How does a small protein grip a surface made partly of helix and partly of chain ends, where acidic side chains, exposed backbone and hydrophobic groups lie close together? That is the problem posed by this site on an RNA-binding protein from Gammaproteobacteria.

The target sequence is: MLDKKQKRHLKARAHPLRPVVLTGQLGLTEAVLAEIDRALTAHELIKVRINAEDRQARREMAQQICDRLDAELVQILGHVATLYRENPEE

The starting design, a 91-residue minibinder, is: SPLPRRYNFKLKRGGGGEPVELFQLRRDKKTGRYILYRAPPDRPEERVPVKELSEEEARRIVELRRRVRWDDDEEARRELRALVERYEAEQ

Folding the sequences together gives this model.
Amino acid sequence: MLDKKQKRHLKARAHPLRPVVLTGQLGLTEAVLAEIDRALTAHELIKVRINAEDRQARREMAQQICDRLDAELVQILGHVATLYRENPEE
Amino acid sequence: SPLPRRYNFKLKRGGGGEPVELFQLRRDKKTGRYILYRAPPDRPEERVPVKELSEEEARRIVELRRRVRWDDDEEARRELRALVERYEAEQ
Repeated sequence: MLDKKQKRHLKARAHPLRPVVLTGQLGLTEAVLAEIDRALTAHELIKVRINAEDRQARREMAQQICDRLDAELVQILGHVATLYRENPEE
Repeated sequence: SPLPRRYNFKLKRGGGGEPVELFQLRRDKKTGRYILYRAPPDRPEERVPVKELSEEEARRIVELRRRVRWDDDEEARRELRALVERYEAEQ
């Protein structure tokens, strides 16, 4: 539930970040989800490289990740999804 | 965008010196309603229910918490404290 201002701010913060997790040939495994979960806990704002067949498949996978991990999708640029999940602190 | 199915936040209940409490907002998959829990911040599994919330009530909590976090909004902080206190009293 991010508003326009918040999304714009997060996109700017995300611009210099490197992807921290990559989906592999096996797609969205439990191991990959656990890695993304840990990265969201550690950083709140992360980039994930999504290896899927086409643009629609990449968006569907990004949405699956967000649904599974209670994260919000900030944007997808090419093969990279920007994800956000705030921690209870701060 | 939709509310998260799980949303956790810490809140200091009083002025200075009061302990921080952990609140946990969880959506019931079957009904779509939320339950607000409270837990010690170091023992989140010891949560107790505070109140079952409508989607609108849950949305208000998330909105207030984000105003506190993003804008350091003191009025939103006081409103969030008052709202949680009211929900506890309604039980």

Structures and outcomes here are all computed, so each verdict rests on a prediction rather than an assay. Each candidate is made from, and compared with, the working design, meaning the best so far.

What is the expected outcome of S1D, G15D and D28S together? Probably improved binding, and all three are kept. The binder's loop residue Ser1 only grazes the target, whereas Asp1 rests against target Met1 and forms a salt bridge with target Lys7. Binder positions 15 and 28 make no lasting contact before or after. The new charge pair is a plausible cause, but its effect is not isolated.

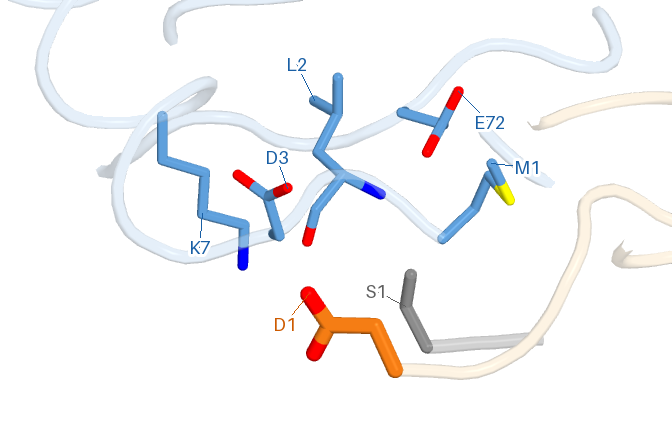
S1D, with the old side chain gray, the new one orange, and target residues including Met1 and Lys7 blue. In every panel, a dashed line is a polar contact in that particular model; the description keeps to bonds found in a majority of the models.

Do L22M, R59K and R77Q make a better, worse or equivalent binder? A far worse one, by prediction. In the working design, Leu22 and Arg59 hardly reach the target, while Arg77, on the second helix, pairs with target Glu90. Neutral glutamine cannot supply that charge, but this candidate has no reliable modelled placement, and any of the replacements could be responsible.

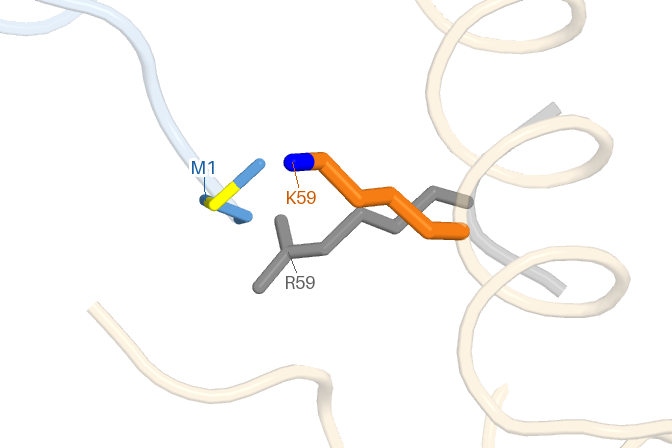
R59K beside target Met1.

Are D1T, V62I and R77A a gain, a loss or a wash? A predicted loss. They remove the binder charges that pair with target Lys7 and Glu90, and enlarge a first-helix side chain lying against target Met1. The resulting complex is too uncertain to show which change matters.

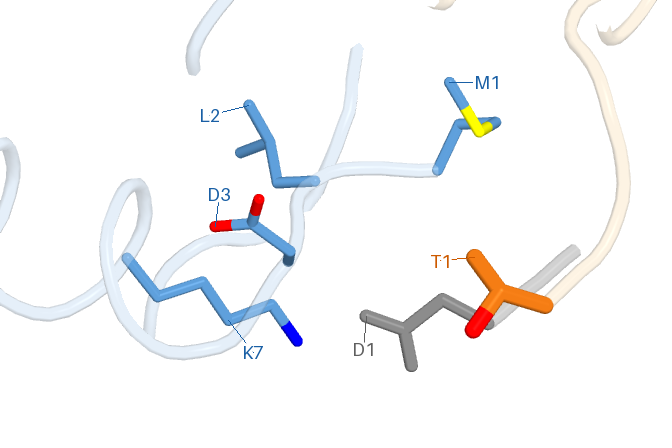
D1T near target Met1, Leu2, Asp3 and Lys7.

With R6F, Y7D and R65Q, would the complex be more or less stable? Much less stable, as modelled, with no dependable pose. On the binder's first strand, Arg6 ordinarily touches target Asp70 and Tyr7 hydrogen-bonds to target Glu86. From the first helix, Arg65 bonds to the backbone of target Asn87, Pro88 and Glu89. An aspartate facing Glu86 may be repelled, though the causes cannot be separated here.

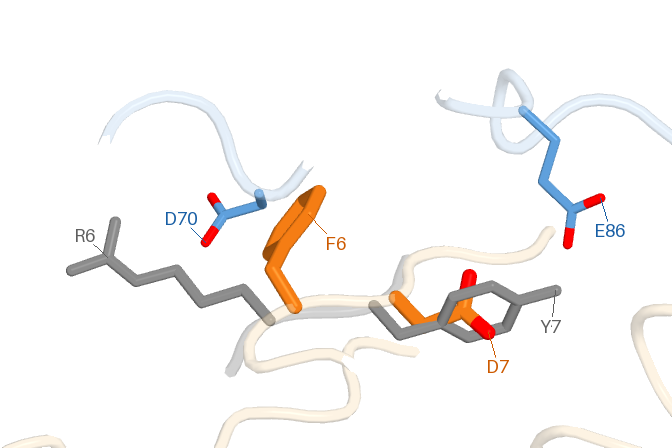
R6F and Y7D laid onto the earlier design's pose, with target Asp70 and Glu86.

What should we expect from R65H alone? Probably greatly diminished binding, and the binder finds no convincing position. Arginine is long and ends in a group rich in hydrogen-bond donors, well suited to the backbone carbonyls of the target's tail. Histidine likely lacks the reach to stand in.

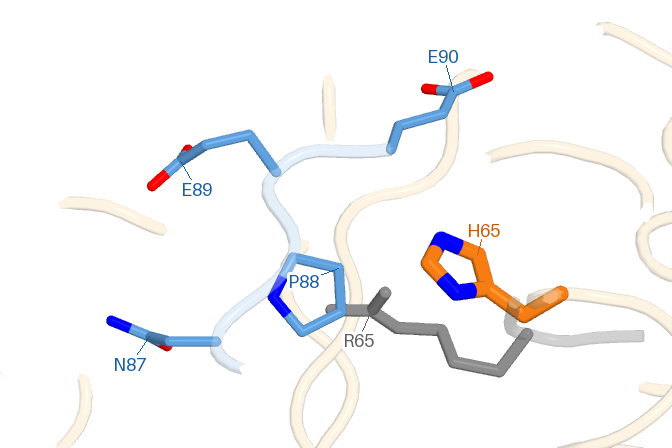
R65H beside target Asn87 through Glu90.

Is the binder better, worse or equivalent with W70F? Better, by prediction, and the replacement is kept. On the first helix, both rings nestle against target Gln6, Leu10 and Tyr84, but phenylalanine trades contact with target His9 for Leu2. The smaller, wholly nonpolar ring may fit this largely hydrophobic patch more snugly. Elsewhere, binder Asp71 gains a salt bridge to target Lys5, while binder Asp1 loses its bridge to Lys7.

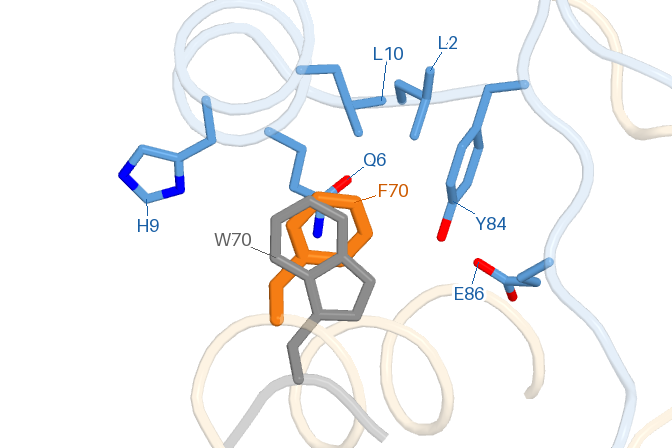
W70F among target Leu2, Gln6, His9, Leu10 and Tyr84.

Do D1S, F70W and D71E add up to a gain, a loss or a wash? A computed loss. Binder Ser1 hydrogen-bonds to the backbone of target Met1, and Trp70 to target Tyr84, yet the ring loses target Leu2 and binder Glu71 fails to hold target Lys5. This agrees with the preference for phenylalanine, and shows that new hydrogen bonds need not improve a design.

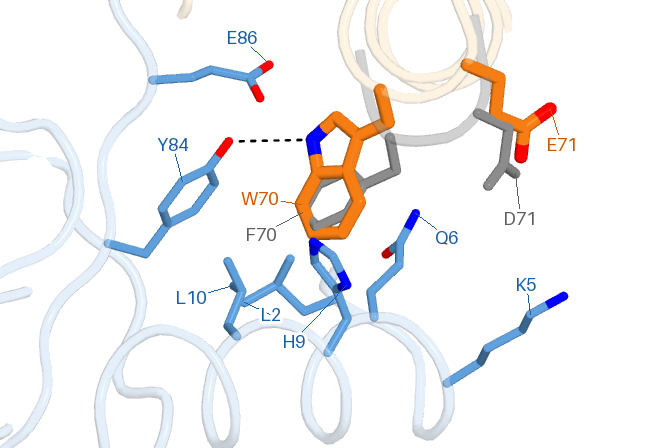
F70W and D71E with target Leu2, Lys5, Leu10 and Tyr84.

If K12Y went into the binder, would the complex be more or less stable? Far less stable, the prediction says. Lysine at this first-strand position only brushes target Glu90, and tyrosine only brushes Glu89 and Glu90. These contacts do not explain so large a drop.

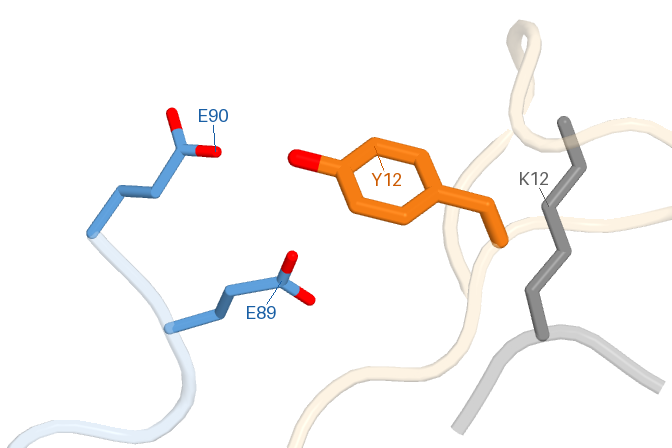
K12Y near target Glu89 and Glu90.

What is the likely effect of P2N, R66G and F70I? Sharply weaker predicted binding, with no trustworthy arrangement of the pair. Binder Pro2 is peripheral, but Arg66 forms salt bridges with target Glu72 and Glu86, bonds to the backbone of Met1 and lies against Leu2. Glycine removes that side chain and tends to loosen helices, while isoleucine removes the aromatic ring at binder position 70. Either could be costly.

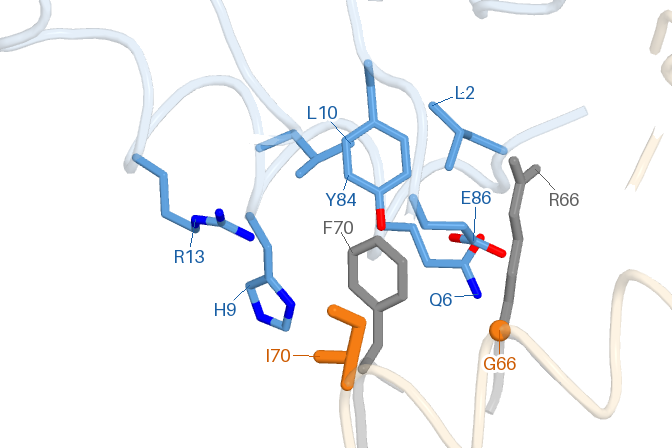
F70I and R66G laid onto the earlier design's pose, with target Leu2, Leu10, Tyr84 and Glu86.

Does K12V give a better, worse or equivalent binder? About equivalent, as computed, so the working design keeps Lys12. Valine likewise skims target Glu90, although the bridge from binder Asp71 to target Lys5 disappears. The charge at position 12 thus seems dispensable, suggesting that tyrosine's trouble lies in its bulk or shape.

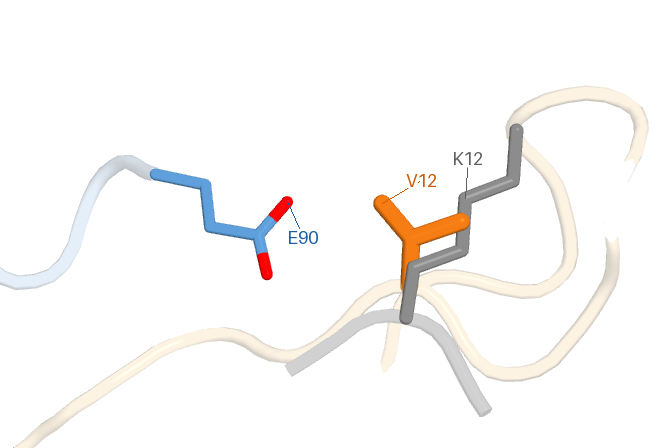
K12V near target Glu90.

Is R65V a gain, a loss or a wash? A large predicted loss, leaving no credible pose. Binder Arg65 now bonds to the backbone of target Pro88 and Glu89, which valine's short, nonpolar side chain cannot do.

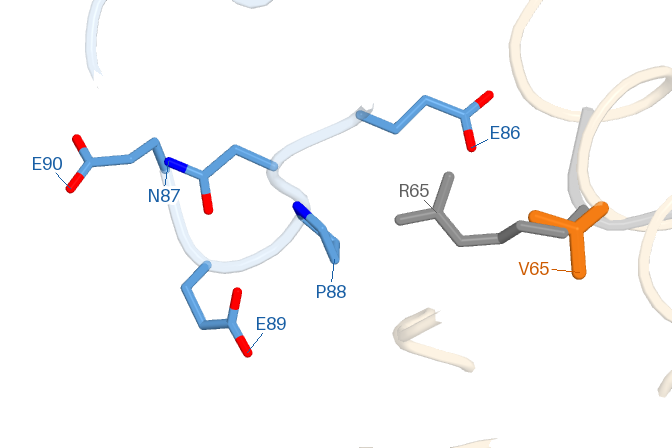
R65V beside target Glu86 through Glu90.

Would R65Q by itself make the complex more or less stable? Much less stable in the model. Gln65 makes no sustained contact with the target, and binder Arg77 also loses target Glu90. Glutamine can donate hydrogen bonds, so polarity seems insufficient here. Taken with histidine and valine, it points to a need for arginine's length, charge or both.

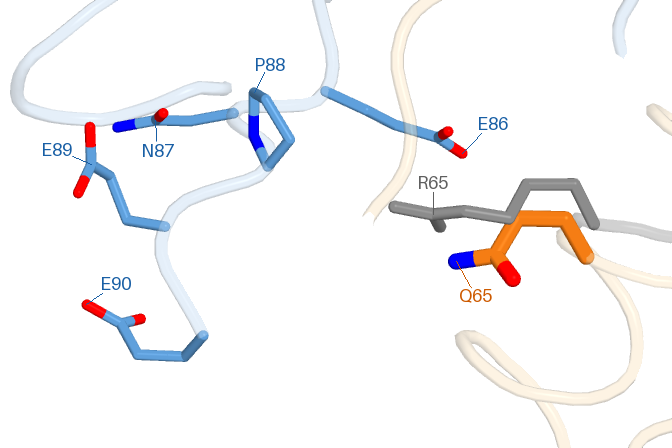
R65Q beside target Glu86 through Glu90.

What outcome is expected for R69K? Probably improved binding, and it joins the working design. On the first helix, lysine preserves the salt bridge to target Glu44 but gives up arginine's hydrogen bonds to the backbone of target Asn87 and Glu89. A positive charge may be enough at this position, though the contacts do not show why lysine does better.

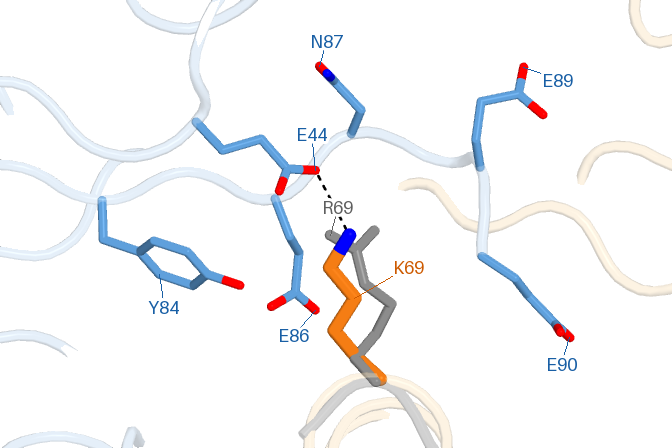
R69K with target Glu44, Asn87 and Glu89.

Is the E63R candidate better, worse or equivalent? It is predicted to bind better, and is carried forward. Either residue at this first-helix position scarcely meets target Met1, so direct contacts offer no explanation. Exchanging a negative charge for a positive one may suit the site's many acidic groups at a distance.

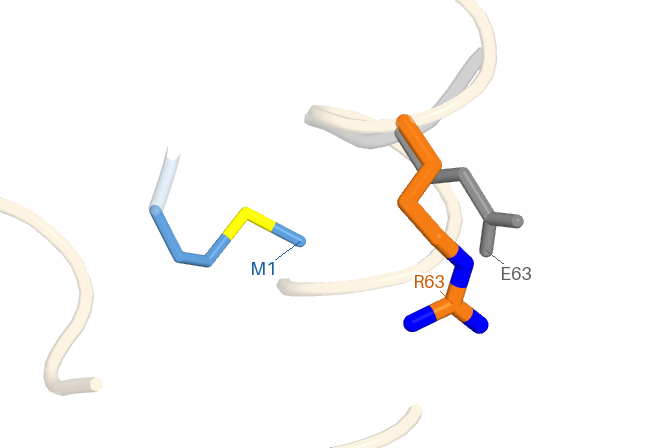
E63R near target Met1.

Does P4Y bring a gain, a loss or a wash? A wash, by prediction, so Pro4 stays. In the binder's opening loop, proline barely reaches target Asp70, whereas tyrosine lies against it and hydrogen-bonds to target Glu72. Binder Arg5 also gains bonds to target Arg68 and Asp70. These added contacts bring no clear benefit.

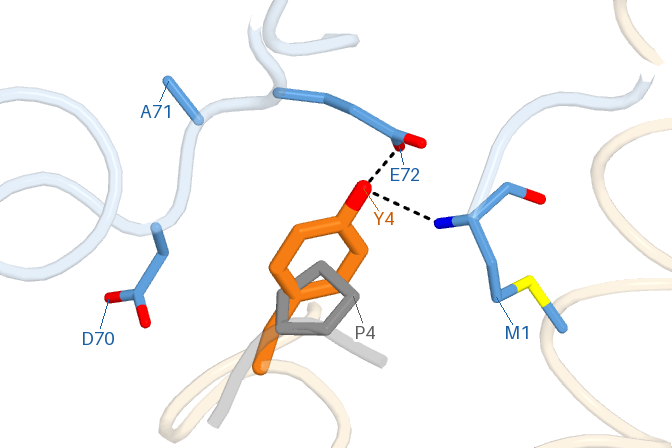
P4Y with target Met1, Asp70, Ala71 and Glu72.

With F9G, would the complex be more or less stable? Far less stable, as modelled. Neither residue does more than graze target Pro88, but neighbouring binder Lys10 loses its backbone-to-backbone bond with Pro88 and its salt bridge with target Glu89. Binder Arg65 also lets go of Pro88. Phenylalanine may brace the first strand in a way that flexible glycine cannot.

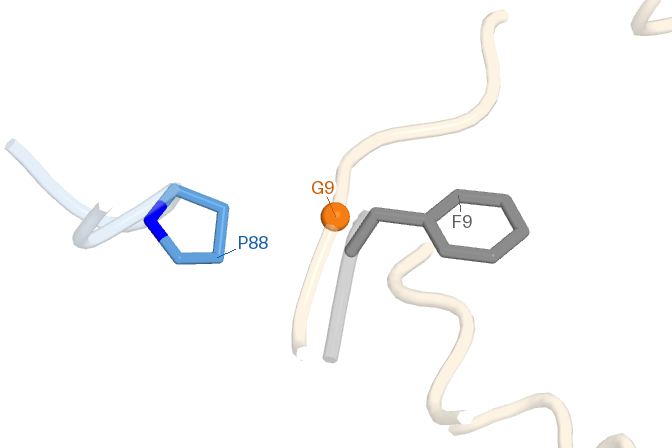
F9G near target Pro88.

The best design overall carries S1D, G15D, D28S, E63R, R69K and W70F. It is predicted to bind far better than the start, with a confidently modelled interface.

Its sequence is: DPLPRRYNFKLKRGDGGEPVELFQLRRSKKTGRYILYRAPPDRPEERVPVKELSEEEARRIVRLRRRVKFDDDEEARRELRALVERYEAEQ

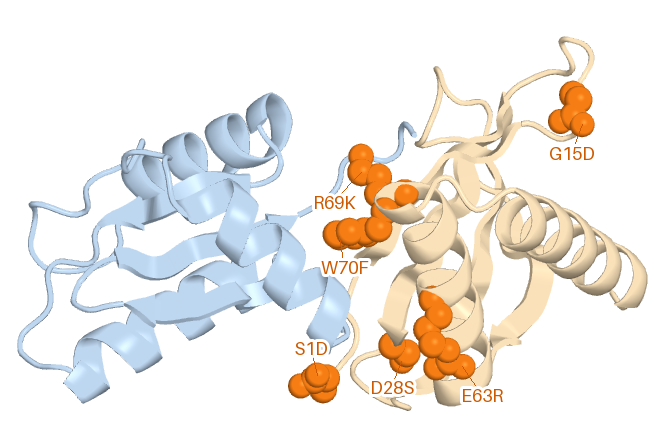
The whole final complex, with the target pale blue, the binder pale orange, and side chains that differ from the start as orange spheres.

The predictions favor a binder that meets this target's acidic groups and exposed backbone with well-placed positive side chains. On the binder's first helix, that means Arg65 for the backbone of the target's tail, Arg66 for target Glu72 and Glu86, and Lys69 for target Glu44, with arginine also preferred to glutamate at position 63. The same helix does better with phenylalanine than tryptophan at position 70, against target Leu2, Leu10 and Tyr84. Binder Arg6, Tyr7, Lys10 and Arg77 engage target Asp70, Glu86, Glu89 and Glu90 respectively, while binder Asp1, Leu3 and Val62 gather around target Met1, though none of these is tested alone.

The predictions argue against shortening binder Arg65, putting glycine at position 9 or placing tyrosine at position 12. Combined replacements that remove Arg66 or Arg77 also fare poorly. Nor do they reward contacts simply for being more numerous, and a residue that hardly touches the target may still support the ones that do.